Tuning a minibinder against a bacterial MBL fold metallo-hydrolase

The starting design is a helical minibinder of 78 residues: MRYSEYKRLSEEEQREIIYDKIEEMMEMFGEDIEEDLLAYVTYADVFYDEPELKLDEAILAEFKELFDEVYEQFMADR

Its target is a bacterial MBL fold metallo-hydrolase: MKITWFGHACFALEMEGKTIVTDPFDESVGYPIPNVTADVVTESHQHFDHNAHHLVKGNFRVIDRPGAYTVNGVKIKGVETFHDPSHGRERGKNIVFVFEGEGIKVCHLGDLGHVLTPAQVEEIGEIDVLLVPVGGTYTIGPKEAKEVADLLNAKVIIPMHYKTKYLKFNLLPVDDFLKLFDSYERVGNILELFEKPKERKVVVMEVQ

The two are predicted to dock like this:
């Protein structure tokens, strides 16, 4: 399995010989537009910074609703949550996606706006790799992100959706999340996993 | 909201929606955001329920006519 970070909430997940692109952004966000070809695009919600599948190459299926999907051996589960702590009244709905392939479960929280309920934790299930927003303001912040990672018993924890030199709008820096942990590691823009992770660690990715 | 819902509103109601969204987007991007970028992100966020509308240049241009008037008032109020 290969995980590439393009910035914000946009990843390429390569599993079972397929490429999944998550929450693609447009030029308004500030990162370089990814040059990526997908078999599947997932969109957690329809804000402009998460729904730019028109810039993704390939003949792909867009998955932007809750439910269970199977795409050529990749299992995808979309769990309905909210983009705010007010049941979506302020910022609407958000879909948490779980991707299962090669014996590994990757969870992309999108723009989750609240800590998960026990029912949502049960529906999501156990997670090996968590892609978690840590920027606050419009999503959960650093403390809530750690709490969600604990609730999901996540092993590899990858912060996303935070302030970088690229991002045109204001969010918390990743350092506010990292200071909640005793240690973390930094990697490039690509993370490869050949087996189910066994130990909890925070992994800070770079933008390509 | 959907475009059909927006078009059924009075102009005064449309101006209020745009004014409130300008404030939200300026808090998000900062007060020095380029006006054209602010117009785009305001437009895209108002029509959240109709996401493909963000690619409609003709409707964006129509929206921008009212946006420009509201933006001028918003900046005068600061």
């Amino acid at each position: 399995m290969k995980i590439t970070w393009f910035g914000h909430a946009c990843f390429a997940l390569e599993m079972e010989g397929k490429t999944i692109v998550t929450d693609p952004f447009d030029e308004s966000v500030g990162y370089p537009i990814p040059n990526v070809t997908a078999d599947v695009v997932t969109e957690s919600h329809q804000h402009f910074d998460h729904n730019a599948h028109h810039l993704v190459k390939g003949n792909f299926r867009v998955i932007d609703r809750p439910g269970a999907y199977t795409v050529n051996g990749v299992k995808i589960k979309g769990v309905e949550t909210f983009h705010d702590p007010s049941h979506g009244r302020e910022r609407g709905k958000n879909i948490v996606f779980v991707f299962e392939g090669e014996g590994i479960k990757v969870c992309h929280l999108g723009d989750l706006g609240h800590v998960l309920t026990p029912a949502q934790v049960e529906e999501i299930g156990e997670i090996d790799v968590l892609l978690v927003p840590v920027g606050g303001t419009y999503t959960i912040g650093p403390k809530e992100a750690k709490e969600v990672a604990d609730l999901l018993n996540a092993k590899v924890i990858i912060p996303m959706h935070y302030k970088t030199k690229y991002l045109k709008f204001n969010l918390l820096p990743v350092d506010d999340f990292l200071k909640l942990f005793d240690s973390y590691e930094r990697v490039g823009n690509i993370l490869e996993l050949f087996e189910k992770p066994k130990e909890r660690k925070v992994v800070v990715m770079e933008v390509q | 909201m959907r475009y059909s819902e927006y078009k059924r509103l009075s102009e005064e109601e449309q101006r209020e929606i745009i004014y409130d969204k300008i404030e939200e987007m300026m808090e998000m991007f900062g007060e020095d955001i380029e006006e054209d970028l602010l117009a785009y992100v305001t437009y895209a966020d108002v029509f959240y329920d109709e996401p493909e509308l963000k690619l409609d240049e003709a409707i964006l241009a129509e929206f921008k006519e009212l946006f420009d008037e509201v933006y001028e008032q918003f900046m005068a109020d600061r």

Binder M28 and F29 nestle into a patch formed by target F48, Y138, K168 and F169. Along the binder's third helix, L37 and Y40 rest on target S28, and V41 on target F48. Binder Y48, P51, K54 and L55 follow the target's surface from Q46 to H54, while binder E24 forms a salt bridge with target R91. All structures, and all verdicts on binding, are computed rather than measured.

Problem: Where does a candidate with F29A and Y48T stand against the starting design?

Solution: Far behind in predicted binding, with no reliable pose. Binder F29 lay against target F48, K168 and F169, and binder Y48 against target Q46 and H47. Losing either ring could explain the result.

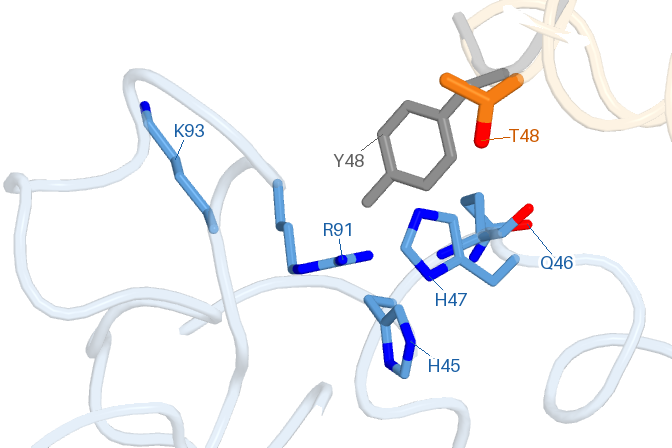
Y48T overlaid on the earlier pose near target Q46 and H47, with the old side chain gray, the new orange and target residues blue. Dashes in these pictures mark polar contacts in a single prediction; the text counts only contacts that most of the models share.

Problem: What outcome would you anticipate from G30T and L37I?

Solution: A predicted improvement, and both carry forward. Binder G30 only grazed target N170, whereas T30 lies against target K168 and hydrogen-bonds with it backbone to backbone. Binder E27 and F29 gain backbone hydrogen bonds to target N170, and I37 keeps the leucine's contact with target S28. A better-anchored loop is a plausible cause.

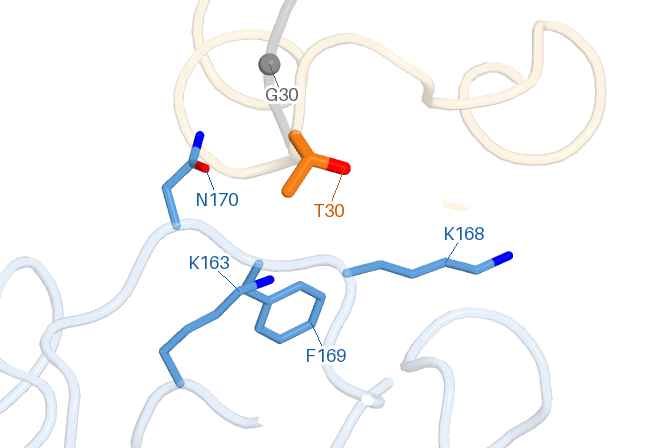
G30T beside target K168, F169 and N170.

Problem: Do D45R and P51V bring a gain in affinity?

Solution: No, predicted affinity drops sharply, and placement becomes uncertain. Binder D45 brushed target H47, and binder P51 rested on target Q46. Arginine reverses a charge and valine removes proline's backbone restraint; either might disturb the fit.

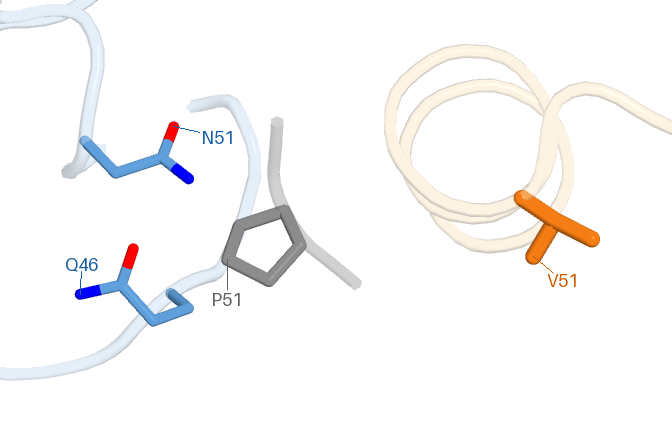
P51V overlaid on the earlier pose near target Q46 and N51.

Problem: What happens to affinity with I33V and Y48V?

Solution: Predicted affinity rises, making this the running best. Binder position 33 has no lasting target contact either way. V48 only skims target Q46 and H47, where the tyrosine sat firmly, while binder M28 now reaches target F48. The binder may settle differently. The tyrosine appears dispensable, casting suspicion on F29A earlier.

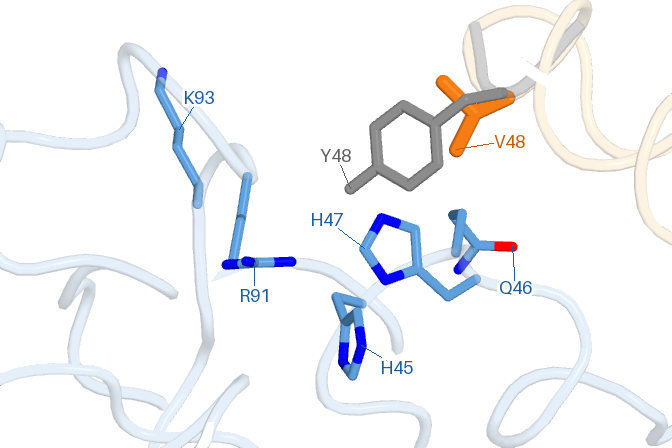
Y48V near target Q46 and H47.

Problem: Do M28Y, F29W and D45S compromise binding?

Solution: Yes, severely, in the prediction. Binder Y28 and W29 keep their other partners but both lose target F48, which binder S45 merely brushes. Binder T30 also loses a hydrogen bond to the backbone of target K168. The larger rings probably fit this patch poorly.

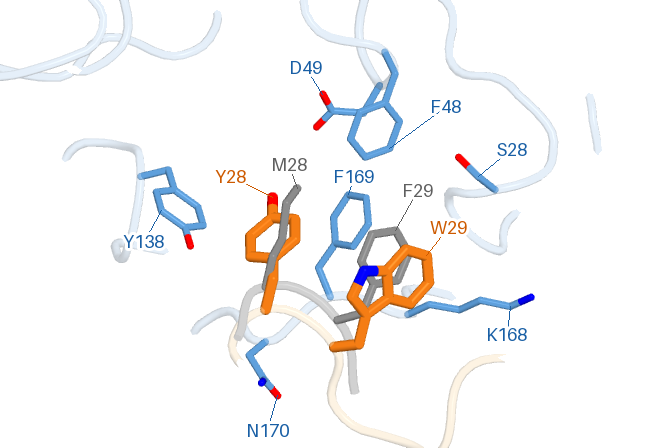
M28Y and F29W among target F48, Y138, K168 and F169.

Problem: How does a candidate with P51N and K54N compare with the running best?

Solution: It is predicted to trail far behind, without a dependable pose. Binder P51 lay on target Q46, and binder K54 hydrogen-bonded to target N51. Asparagine lacks both proline's rigidity and lysine's reach, which may loosen this end of the interface.

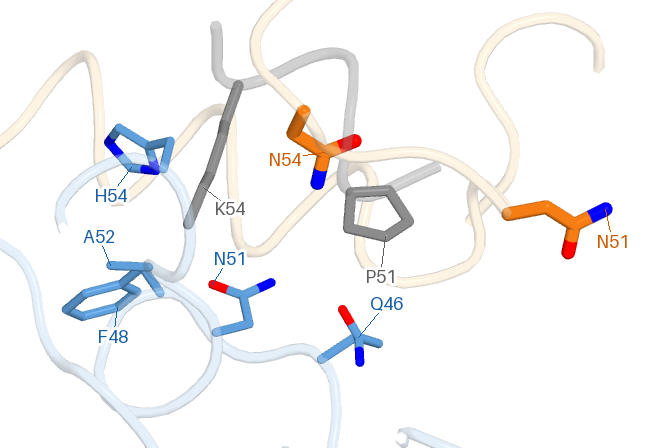
P51N and K54N near target Q46 and N51.

Problem: What would you expect from A44V and V48L?

Solution: A steep predicted decline, with no convincing placement. Binder A44 grazed target F48, and binder V48 grazed target Q46 and H47. Since the larger tyrosine once fitted at binder position 48, crowding at 44 is the likelier explanation, though unproven.

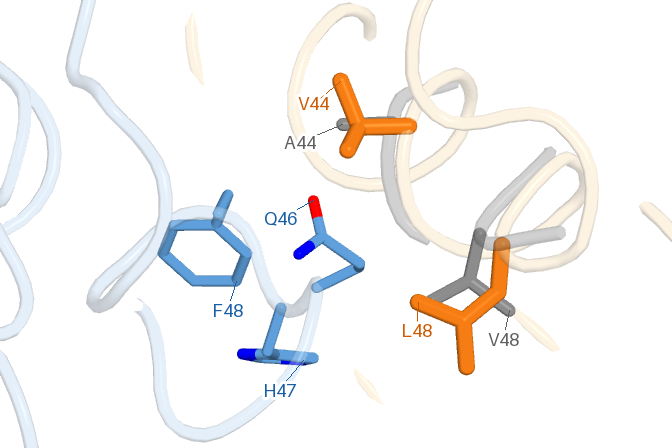
A44V and V48L near target Q46, H47 and F48.

Problem: Are I37D and L55S affinity-enhancing mutations?

Solution: No, modelled affinity is much lower and the pose unresolved. Binder I37 covered target S28, and binder L55 leaned on target H54. Small polar replacements probably forfeit that nonpolar contact and may also destabilize their helices.

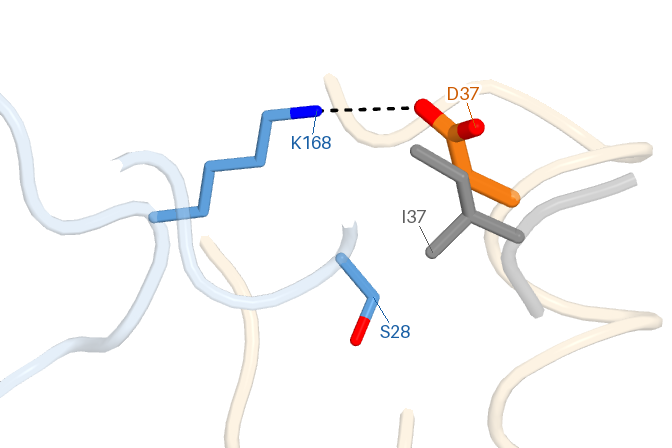
I37D near target S28 and K168.

Problem: How does affinity respond to F29H, I37L and A44E?

Solution: It is predicted to fall a long way, and no trustworthy pose emerges. Leucine already served against target S28 in the starting design, so suspicion falls on the others. Histidine makes binder position 29 more polar, and glutamate at 44 could push a charge against target F48.

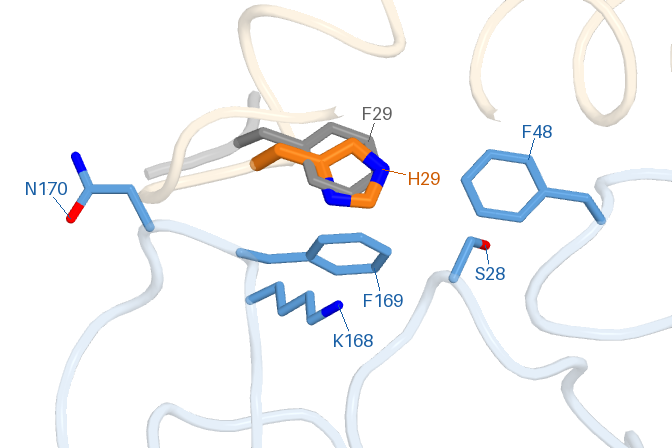
F29H near target F48, K168 and F169.

Problem: Is binding compromised by E31D, E35R and D56N?

Solution: No, predicted binding strengthens, and all three join the running best. None of these binder positions keeps contact with the target before or after, so contacts do not explain the gain. The binder becomes less negative, which might matter indirectly.

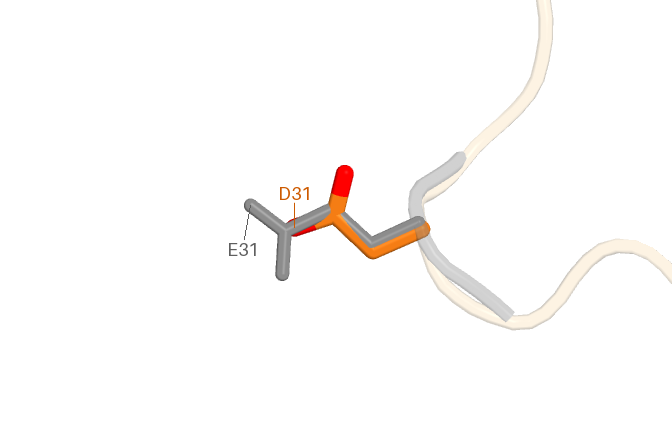
E31D, with no target residue close enough to draw.

Problem: Where do F29Y and V41W leave the binder relative to the running best?

Solution: Far behind, by prediction. Binder W41 spreads from target F48 onto S28, K168 and F169. Binder Y29 keeps target F169 and hydrogen-bonds to target R91, but leaves F48 and K168. Binder E27 and T30 lose hydrogen bonds, and M28 loses target F48. The tryptophan seems to take the space that F29 filled.

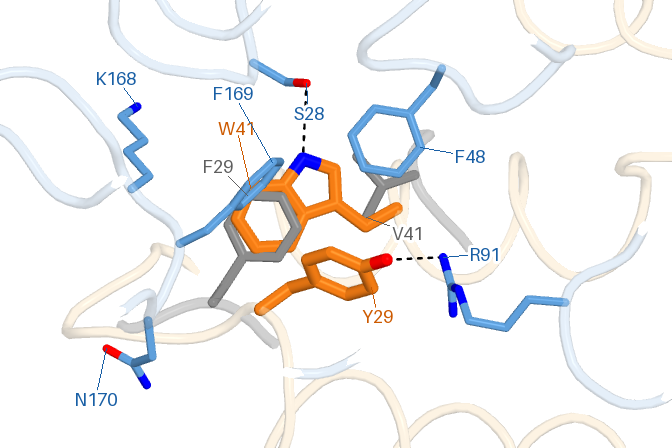
F29Y and V41W around target F48, R91, K168 and F169.

Problem: What outcome would you anticipate from M25L and V41A?

Solution: A predicted decline. Binder L25 loses the methionine's faint contact with target F48. Binder A41 still touches that ring, but presumably covers less of it than valine did.

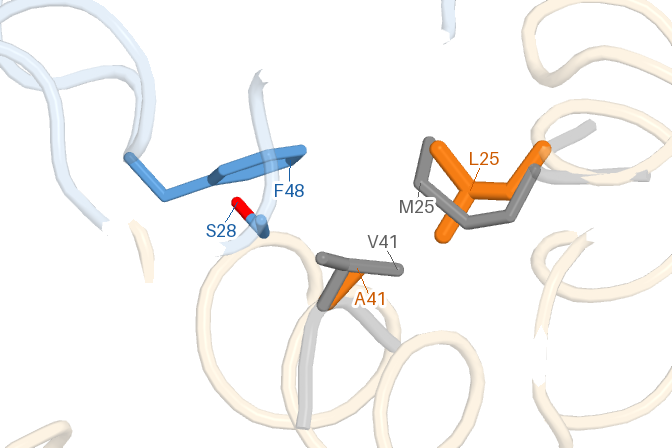
M25L and V41A near target S28 and F48.

Problem: Do F29E, Y40W and L55R raise affinity?

Solution: No, computed affinity drops heavily and docking is uncertain. Charges replace the binder's nonpolar contacts with target F48, F169 and H54. Tryptophan also lacks the hydroxyl with which binder Y40 presumably hydrogen-bonded to target D26. Any of these could be responsible.

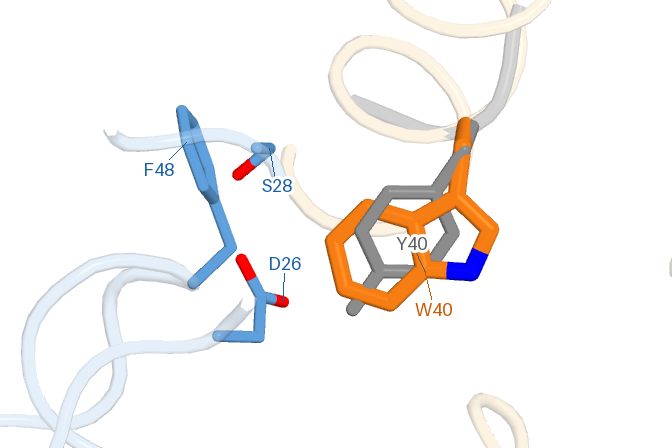
Y40W overlaid on the earlier pose near target D26, S28 and F48.

Problem: What happens to affinity when F29Q and K54R are introduced?

Solution: Predicted affinity falls steeply, with no settled pose. Arginine keeps the charge of binder K54, which hydrogen-bonded to target N51, though its shape differs. Glutamine removes the ring that met target F48 and F169, probably the greater loss.

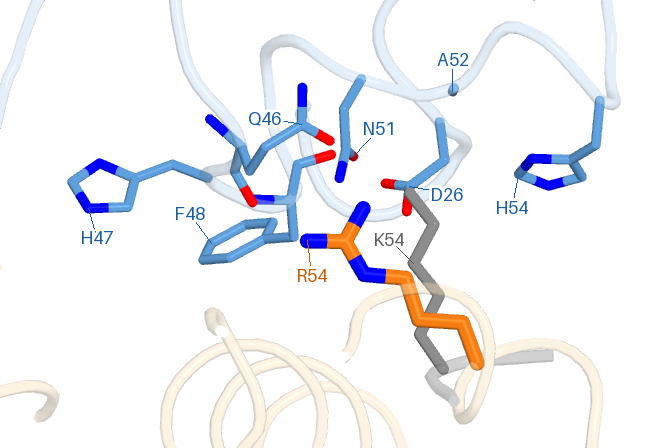
K54R overlaid on the earlier pose near target Q46, N51 and H54.

Problem: Do E27Q and M28H weaken binding?

Solution: Yes, predicted binding is far weaker. Binder Q27 and H28 retain backbone bonding with target N170, and binder I37 picks up target K168. However, H28 keeps target Y138 while losing F48 and F169. Flexible, nonpolar methionine probably fits among these rings better.

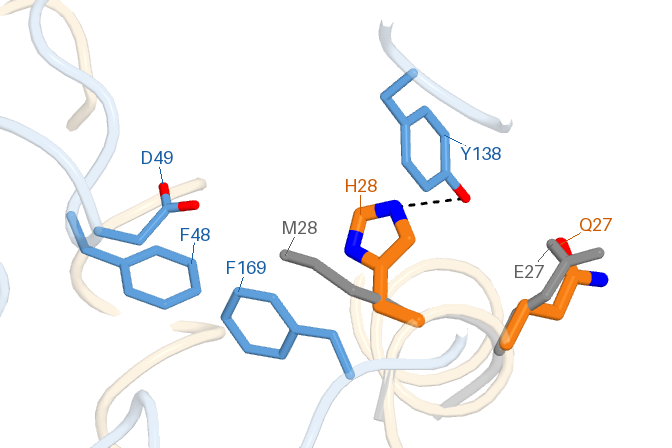
E27Q and M28H near target F48, Y138 and F169.

The overall best carries G30T, E31D, I33V, E35R, L37I, Y48V and D56N. It is predicted to bind far better than the start, through a confidently modelled interface: MRYSEYKRLSEEEQREIIYDKIEEMMEMFTDDVERDILAYVTYADVFVDEPELKLNEAILAEFKELFDEVYEQFMADR

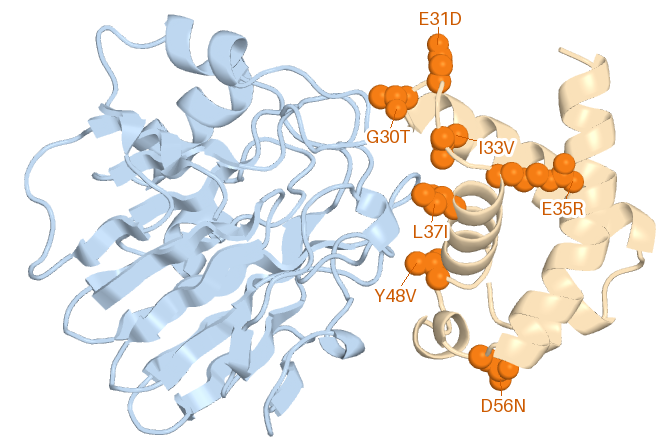
The final complex, with the target pale blue, the binder pale orange and side chains changed from the start as orange spheres.

Because mutations came in groups, their individual roles remain inferences. The predictions favor methionine at binder position 28 and phenylalanine at 29, filling the aromatic patch of target F48, Y138 and F169; every candidate replacing either fared far worse. Beside them, binder E27 and T30 help fasten the backbone to target N170 and K168.

Further along the binder, they favor isoleucine at 37 against target S28, tyrosine at 40 for target D26, and mid-sized valine at 41 against target F48, with small residues at 44 and 48. Binder P51, K54 and L55 are best kept for target Q46, N51 and H54. The predictions discourage polar or charged replacements at nonpolar contacts, and extra bulk around target F48.